# Side-chain replacements in a minibinder against a stress-response A/B barrel protein

The target was a stress-response A/B barrel domain-containing protein from Bacteroidota: MKRVIFLMLIALILSTTVQGQESKEEIQYYRVLAIKFKFGKADEGINRGMNLFKQALTDIGRENMVFQSESGPYDLLVFDPVSKDSPFQDDFRGDHFKAMIEIMGSEEALMKEIQEWSELVESQEIYYYKRIG

The starting design was a 74-residue minibinder: DDDEDEELIKELKKALRALLKVAARNGRVSSDILKVLFALVDYAKERVSDEKNKRKVDRAGLEVFLDLQYDSSQ

Here is the predicted structure of the unmutated complex.
Amino acid sequence: MKRVIFLMLIALILSTTVQGQESKEEIQYYRVLAIKFKFGKADEGINRGMNLFKQALTDIGRENMVFQSESGPYDLLVFDPVSKDSPFQDDFRGDHFKAMIEIMGSEEALMKEIQEWSELVESQEIYYYKRIG
Amino acid sequence: DDDEDEELIKELKKALRALLKVAARNGRVSSDILKVLFALVDYAKERVSDEKNKRKVDRAGLEVFLDLQYDSSQ
């Protein structure tokens, strides 16, 4: 057998290994919701959000990371895992909406709660990050 | 009058979608944007004729509120 053929096989194996590394678990992307509440309203806003928005996500089997700020311009950071390029990955909004209705008992009760919660909010910003560590 | 309700709901949905575009363009949902959202919902809700259409208005508002939270720029 010619050593050239052997070297070509080694190169092919290395090429597929590189492809395998490239296909090694996609980089995790996050949509980050950064919330500032009105002065004196952060504890109420966080508690009501955890009891409704977060609880509803848990009820449909989804997890996110929620951080209360100790300093800086925001009171709450919510990291929702997302896919960069896949539209099929995350149309869970309908399920989340239904779960929130179940928590509140009706669409009317949900609307009232969301309106009241929104009055506590000074601003919300949305950022996209990728995890590099 | 049912035709008038459907037209009002259609206009509401257009206004809510425009509000969503403004928020997306700014990268920020201020308290003012949330106030406009609920003002539009309240305006339409007071003017539709029956409870079924009031629920349609609430649903339209809630769907846009969730879109503001999830930012489906895709």
């Amino acid at each position: 057998m010619k050593r050239v053929i052997f070297l070509m096989l080694i190169a092919l194996i290395l090429s597929t290994t590189v492809q395998g590394q490239e296909s090694k678990e996609e980089i995790q992307y996050y949509r980050v919701l950064a919330i500032k509440f009105k002065f004196g309203k952060a504890d109420e806003g966080i508690n009501r959000g955890m009891n409704l928005f977060k609880q509803a996500l848990t009820d449909i089997g989804r997890e996110n990371m929620v951080f209360q700020s100790e300093s800086g311009p925001y009171d709450l950071l919510v990291f929702d895992p997302v896919s960069k390029d896949s539209p099929f990955q995350d149309d869970f909004r309908g399920d989340h909406f239904k779960a929130m209705i179940e928590i509140m008992g009706s669409e009317e009760a949900l609307m009232k709660e969301i309106q009241e919660w929104s009055e506590l909010v000074e601003s919300q910003e949305i950022y996209y990050y990728k995890r590099i560590g | 009058d049912d035709d008038e309700d459907e037209e009002l709901i259609k206009e509401l949905k257009k206004a809510l979608r425009a509000l969503l575009k403004v928020a997306a363009r700014n990268g920020r949902v201020s308290s003012d944007i949330l106030k406009v959202l609920f003002a539009l919902v309240d305006y339409a809700k007071e003017r539709v004729s029956d409870e079924k259409n009031k629920r349609k208005v609430d649903r339209a508002g809630l769907e846009v509120f969730l879109d503001l939270q999830y930012d489906s720029s895709q």

The site combined a largely hydrophobic helical surface with the edge of a strand. Helices 2 and 3 of the binder lay against target residues including Phe53, Phe97, Met100, Met111, Ile114 and Trp117, with salt bridges to target Arg93 and Glu107. Binder Val29 and Ser31 made main-chain hydrogen bonds with the target strand at Gln124 and Glu122, respectively. All structures and outcomes here were computed, and none was measured.

Design 1. L34F changed a leucine in binder helix 2 that rested against target Ser118 and Val121. The design ranked higher than the start, and the replacement was carried forward. Phe34 kept both contacts and also reached target Gln124, while binder Phe38 lost contact with target Ser118. The larger ring probably filled the space between the target's helix and strand more completely.

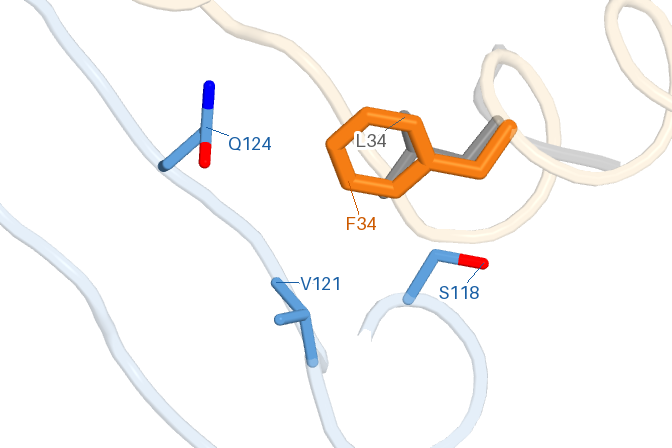
L34F beside target Ser118, Val121 and Gln124, with the old side chain in gray, the new one in orange and target residues in blue. Each close-up shows one of several predicted models, with close polar atoms joined by dashes; the text follows the consensus of the predictions, so the two can differ.

Design 2. R28K replaced a binder loop arginine that lay along target Ser123 and Glu125 and hydrogen-bonded to the serine. It ranked level with the best design so far and was not kept. Lysine touched the same residues without the hydrogen bond, suggesting that this bond contributed little.

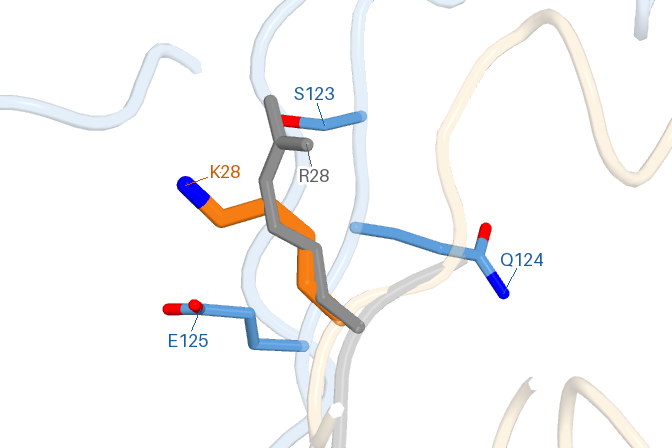
R28K with target Ser123, Gln124 and Glu125.

Design 3. Q69F altered a glutamine in binder helix 3 that hydrogen-bonded to target Gln124. By the model, this design was less likely to bind, so glutamine stayed. The ring contacted target Leu33, Phe53, Trp117 and Gln124, but the hydrogen bond was gone. The added hydrophobic contact apparently did not make up for leaving the target's amide without this polar partner.

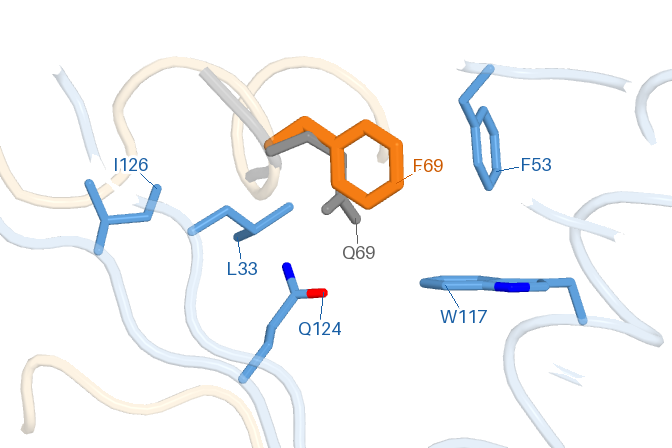
Q69F among target Leu33, Phe53, Trp117, Gln124 and Ile126.

Design 4. S30A removed the hydroxyl from a binder loop serine that only grazed target Glu122 and Ser123. The design ranked lower and was set aside. Alanine touched them just as lightly, so the local contacts did not explain the result, although binder Arg59 also lost its packing against target Glu107. A serine just ahead of a helix often caps it, and this one may have steadied the start of helix 2.

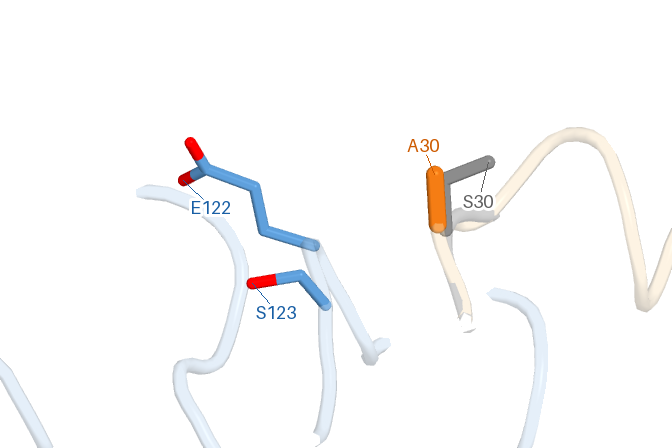
S30A next to target Glu122 and Ser123.

Design 5. V29Y/Q69D changed two binder partners of target Gln124: loop residue Val29 leaned on it and paired with its backbone, and Gln69 hydrogen-bonded to it from helix 3. The pair ranked far lower and was discarded. The model could not place the binder reliably, so there were no new contacts to interpret. Tyrosine may have crowded the strand, or the short, charged aspartate may have been a poor substitute for glutamine, but the effects could not be separated.

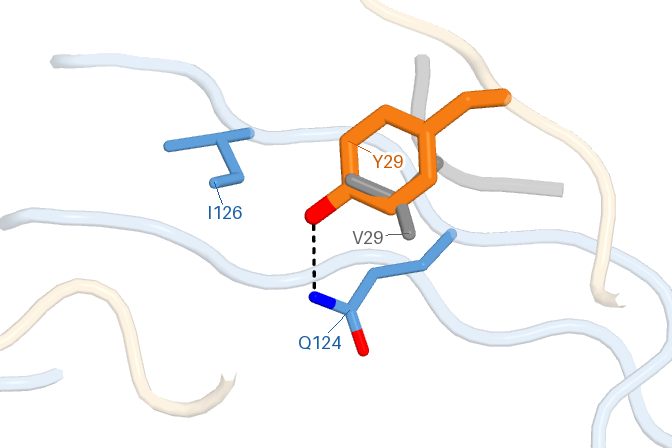
V29Y with target Gln124 and Ile126.

Design 6. L66M replaced a leucine in binder helix 3 that sat against target Arg93, Phe97 and Met100. The model made this design more likely to bind, and it became the best design so far. Met66 held those contacts and added target His96. Elsewhere, binder Phe38 regained target Ser118, binder Tyr70 reached target Asp90, and binder Leu62 exchanged target Ile114 for Glu107. A longer, unbranched side chain probably followed this uneven surface more easily.

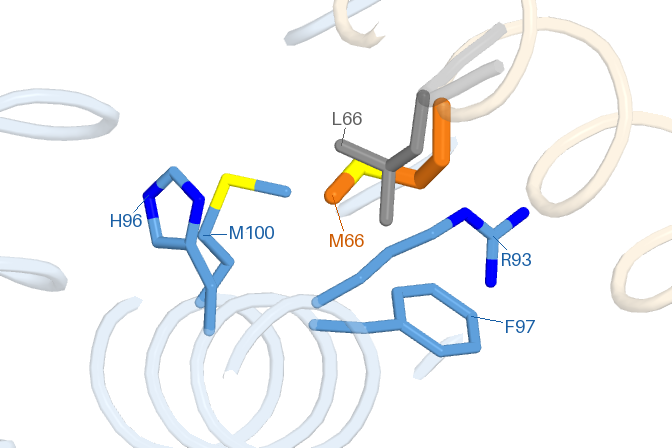
L66M against target Arg93, His96, Phe97 and Met100.

Design 7. R28K/D42K changed binder Arg28, now salt-bridged to target Glu125 and touching Ser123, along with binder Asp42, which brushed target Gln115 from helix 2. The ranking was essentially unchanged, and neither replacement was retained. Lys28 stayed against both target residues without the salt bridge, and Lys42 found no lasting partner. As in design 2, the arginine's polar interactions appeared dispensable.

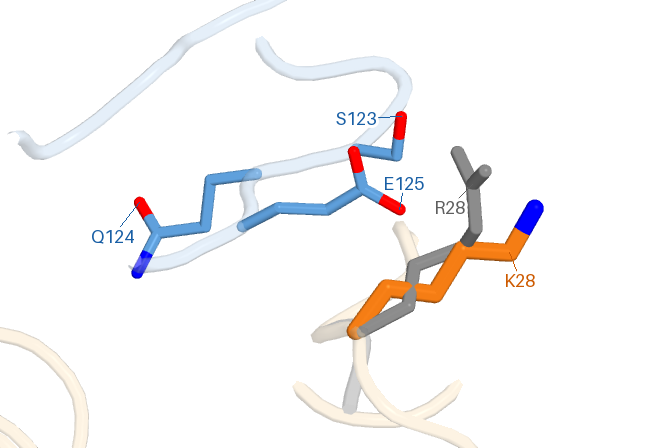
R28K alongside target Ser123, Gln124 and Glu125.

Design 8. F34T/Y70W replaced two binder aromatics. Phe34 covered target Ser118, Val121 and Gln124, while Tyr70, at the end of helix 3, lay among target Arg31, Asp90, Phe92 and Arg93 and hydrogen-bonded to His96. The design was far less likely to bind, by the model, and was dropped. Thr34 kept only a faint contact with target Ser118. Trp70 reached target Asp80 and Phe88 but lost Asp90 and His96, and binder Met66 lost target Phe97. A gap at position 34, a poorly fitting ring at 70, or both could have been responsible.

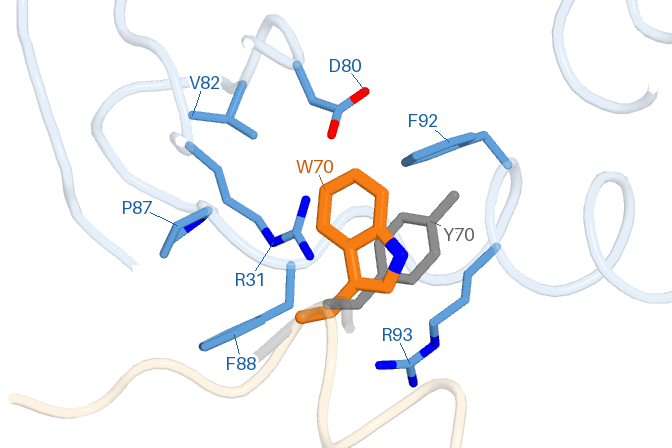
Y70W among target residues including Arg31, Asp80, Phe88, Phe92 and Arg93.

Design 9. F38L/S72Q changed binder Phe38 in helix 2, which spanned target Met111, Ile114, Gln115 and Ser118, and binder loop residue Ser72, which skimmed target Arg93. It ranked alongside the best design so far and was not adopted. Leu38 retained only target Gln115, and Gln72 had no consistent contact. Binder Leu62 regained target Ile114, which may have compensated for the missing ring.

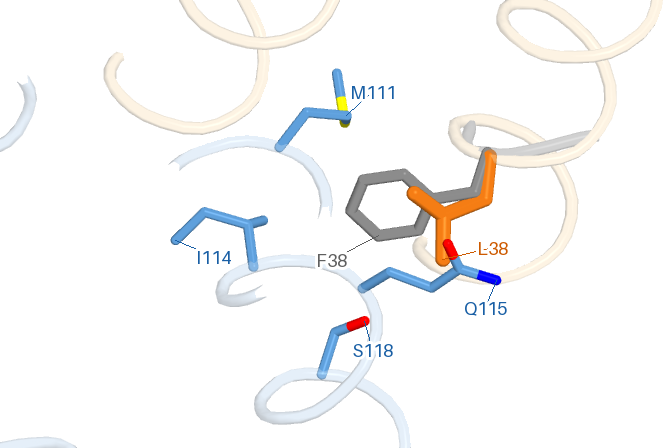
F38L with target Met111, Ile114, Gln115 and Ser118.

Design 10. E63Y replaced a glutamate in binder helix 3 that touched target Phe97 and made a salt bridge and a backbone hydrogen bond with target Arg93. This ranked lower, and glutamate remained. Tyrosine kept only the Phe97 contact, and the contacts gained by binder Phe38, Leu62 and Tyr70 in design 6 disappeared. The likely cost was the loss of a negative charge beside the target's arginine.

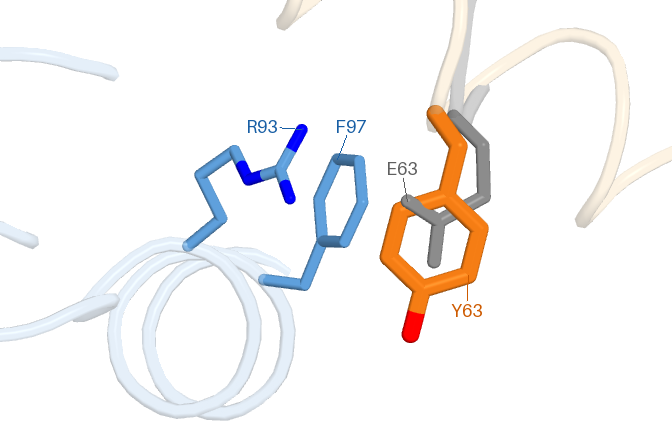
E63Y near target Arg93 and Phe97.

Design 11. S31A/D58I changed binder Ser31 in helix 2, whose backbone bonded to that of target Glu122, and binder Asp58 in helix 3, which touched target Met111. The design ranked higher, and both replacements were carried forward. Ala31 preserved the backbone bond, while Ile58 contacted target Glu107 and Glu108 as well as Met111. Isoleucine plausibly suited the methionine better and removed a negative charge near the glutamates, while alanine may have favored the helix. Neither was tested alone.

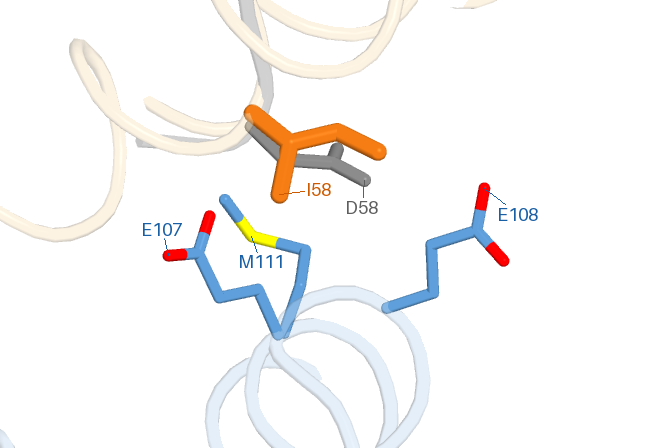
D58I against target Glu107, Glu108 and Met111.

Design 12. E51A removed a carboxylate in binder helix 3 that sat near the similarly charged target Glu108. By the model, binding was about as likely as before, and the replacement was not kept. Alanine made no persistent contact with the target. Any repulsion from the glutamate was probably too weak to matter.

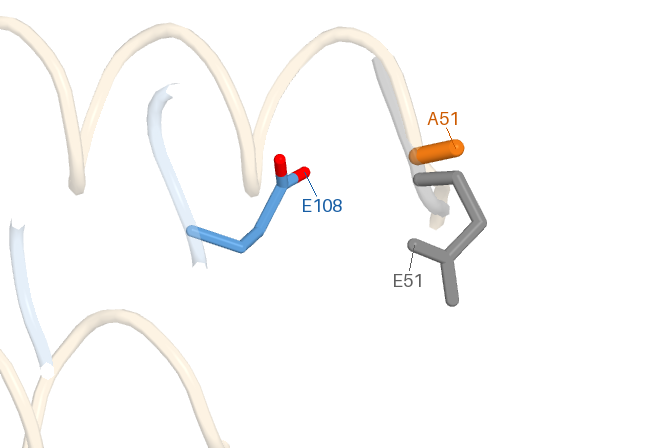
E51A near target Glu108.

Design 13. L62F enlarged a leucine in binder helix 3 surrounded by target Phe97, Glu107, Leu110 and Met111. It ranked below the best design so far, so leucine stayed. The ring gained target Met100 and Ile114 but lost Glu107 and Met111. Binder Val41, Ile58 and Glu63 each lost an interaction, although binder Lys45 formed a salt bridge with target Glu108. The extra bulk seemed to disturb a region that already fitted closely.

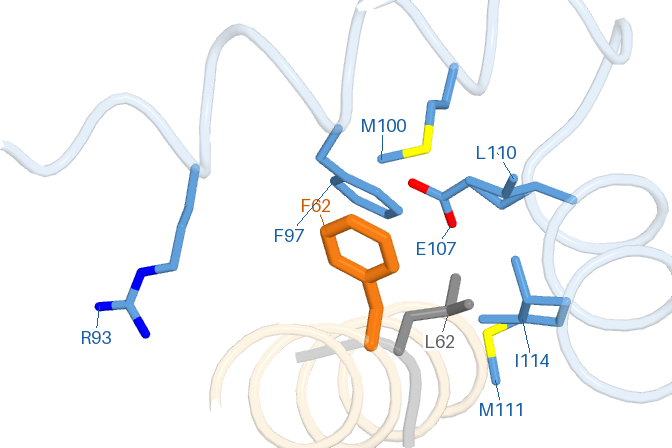
L62F among target residues including Phe97, Met100, Glu107, Leu110, Met111 and Ile114.

Design 14. D71G removed a binder loop side chain that touched target Phe88 and Ile126 and hydrogen-bonded to Tyr128. The ranking hardly moved, and aspartate was retained. Glycine lost the hydrogen bond and made only marginal contact with Phe88 and Ile126. The contacts did not explain this tolerance, though interactions so near the binder's end may have been loosely held.

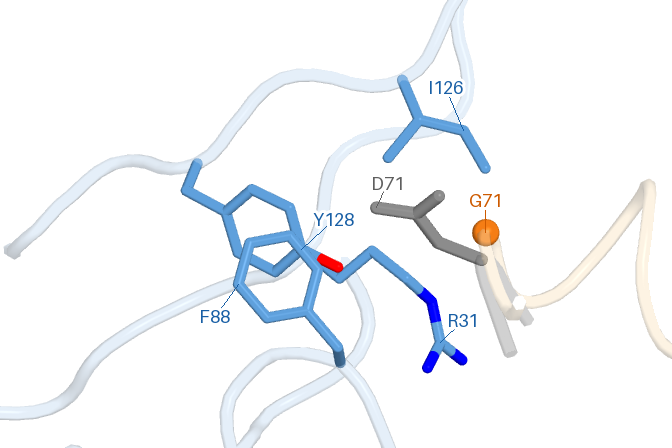
D71G with target Arg31, Phe88, Ile126 and Tyr128.

Design 15. L68I changed a leucine in binder helix 3 that scarcely reached target Gln124 and Ile126. The design ranked much as before and was not taken forward. Isoleucine was equally peripheral, which probably accounted for the result. Binder Glu63 lost its salt bridge to target Arg93 without evident cost, so that bridge alone might not have explained design 10.

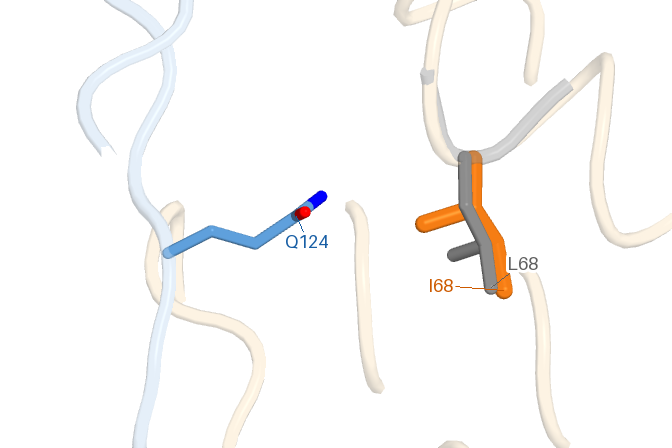
L68I beside target Gln124.

Design 16. F34Y added a hydroxyl to the binder ring lying over target Ser118, Val121 and Gln124. The model rated it about equally likely to bind, and phenylalanine stayed. Tyrosine kept those contacts, reached target Trp117 and hydrogen-bonded to Gln124. The ring itself seemed to provide the advantage over leucine, with the new bond perhaps only repaying the cost of taking the hydroxyl out of water.

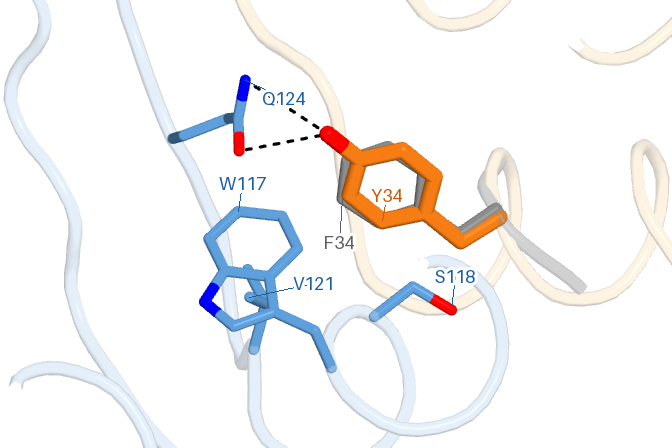
F34Y against target Trp117, Ser118, Val121 and Gln124.

Design 17. D67Q/S72D changed binder Asp67 in helix 3, salt-bridged to target Arg93, and binder Ser72, which lightly touched target Phe88 and Arg93. The pair ranked lower and was not kept. Gln67 only brushed Arg93, and Asp72 made glancing contacts with target Pro87, Phe88 and Tyr128. Binder Glu63 also lost its interactions with target Arg93 and Phe97. Disruption of the acidic pair around the arginine was a plausible cause, though a contribution from Asp72 could not be excluded.

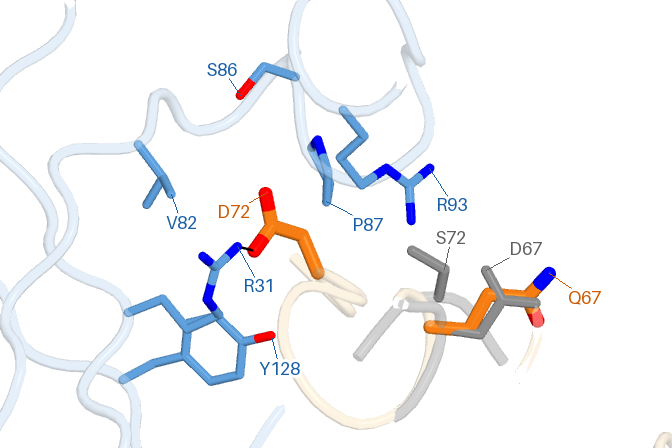
D67Q/S72D, with the old binder superimposed on the new pose, near target Arg31, Val82, Ser86, Pro87, Arg93 and Tyr128.

The best design overall was design 11, carrying S31A/L34F/D58I/L66M. It ranked far higher than the start, and its interface was predicted with confidence.

Its sequence was: DDDEDEELIKELKKALRALLKVAARNGRVSADIFKVLFALVDYAKERVSDEKNKRKVIRAGLEVFMDLQYDSSQ

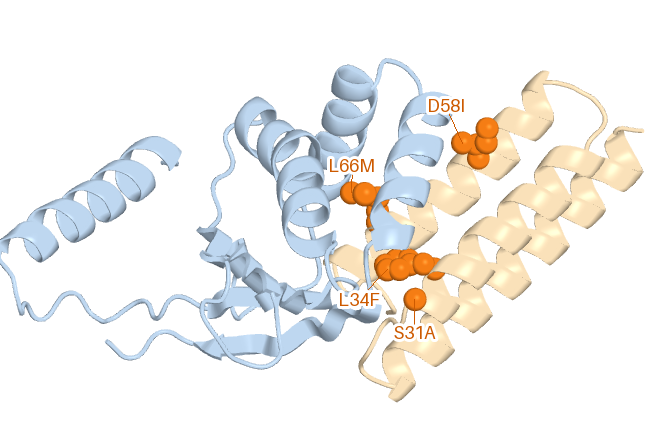
The final complex, with the target in pale blue, the binder in pale orange and the side chains of S31A/L34F/D58I/L66M as orange spheres.

Against this target, the predictions favored a closely fitted hydrophobic face on binder helices 2 and 3. Position 34 did best with an aromatic ring, phenylalanine or tyrosine, over target Ser118, Val121 and Gln124. Methionine was preferred to leucine at 66, and leucine to the bulkier phenylalanine at 62. Isoleucine at 58, facing target Met111, was favored in combination with alanine at 31. Binder Val41 and Phe65 also belonged to this face but were never varied.

Around that face, the predictions favored keeping the polar anchors: the backbone pairing of binder residues 29 and 31 with the target strand, binder Ser30 between them, binder Gln69 opposite target Gln124, and acidic binder residues 63 and 67 beside target Arg93. They argued against aromatic replacements at 63 and 69. Binder Val29, Asp67 and Tyr70 also looked worth preserving, although each was changed only as part of a pair. The replacements tried at binder positions 28, 38, 42, 51, 68 and 71 brought no gain, and added contacts alone were no assurance of better predicted binding.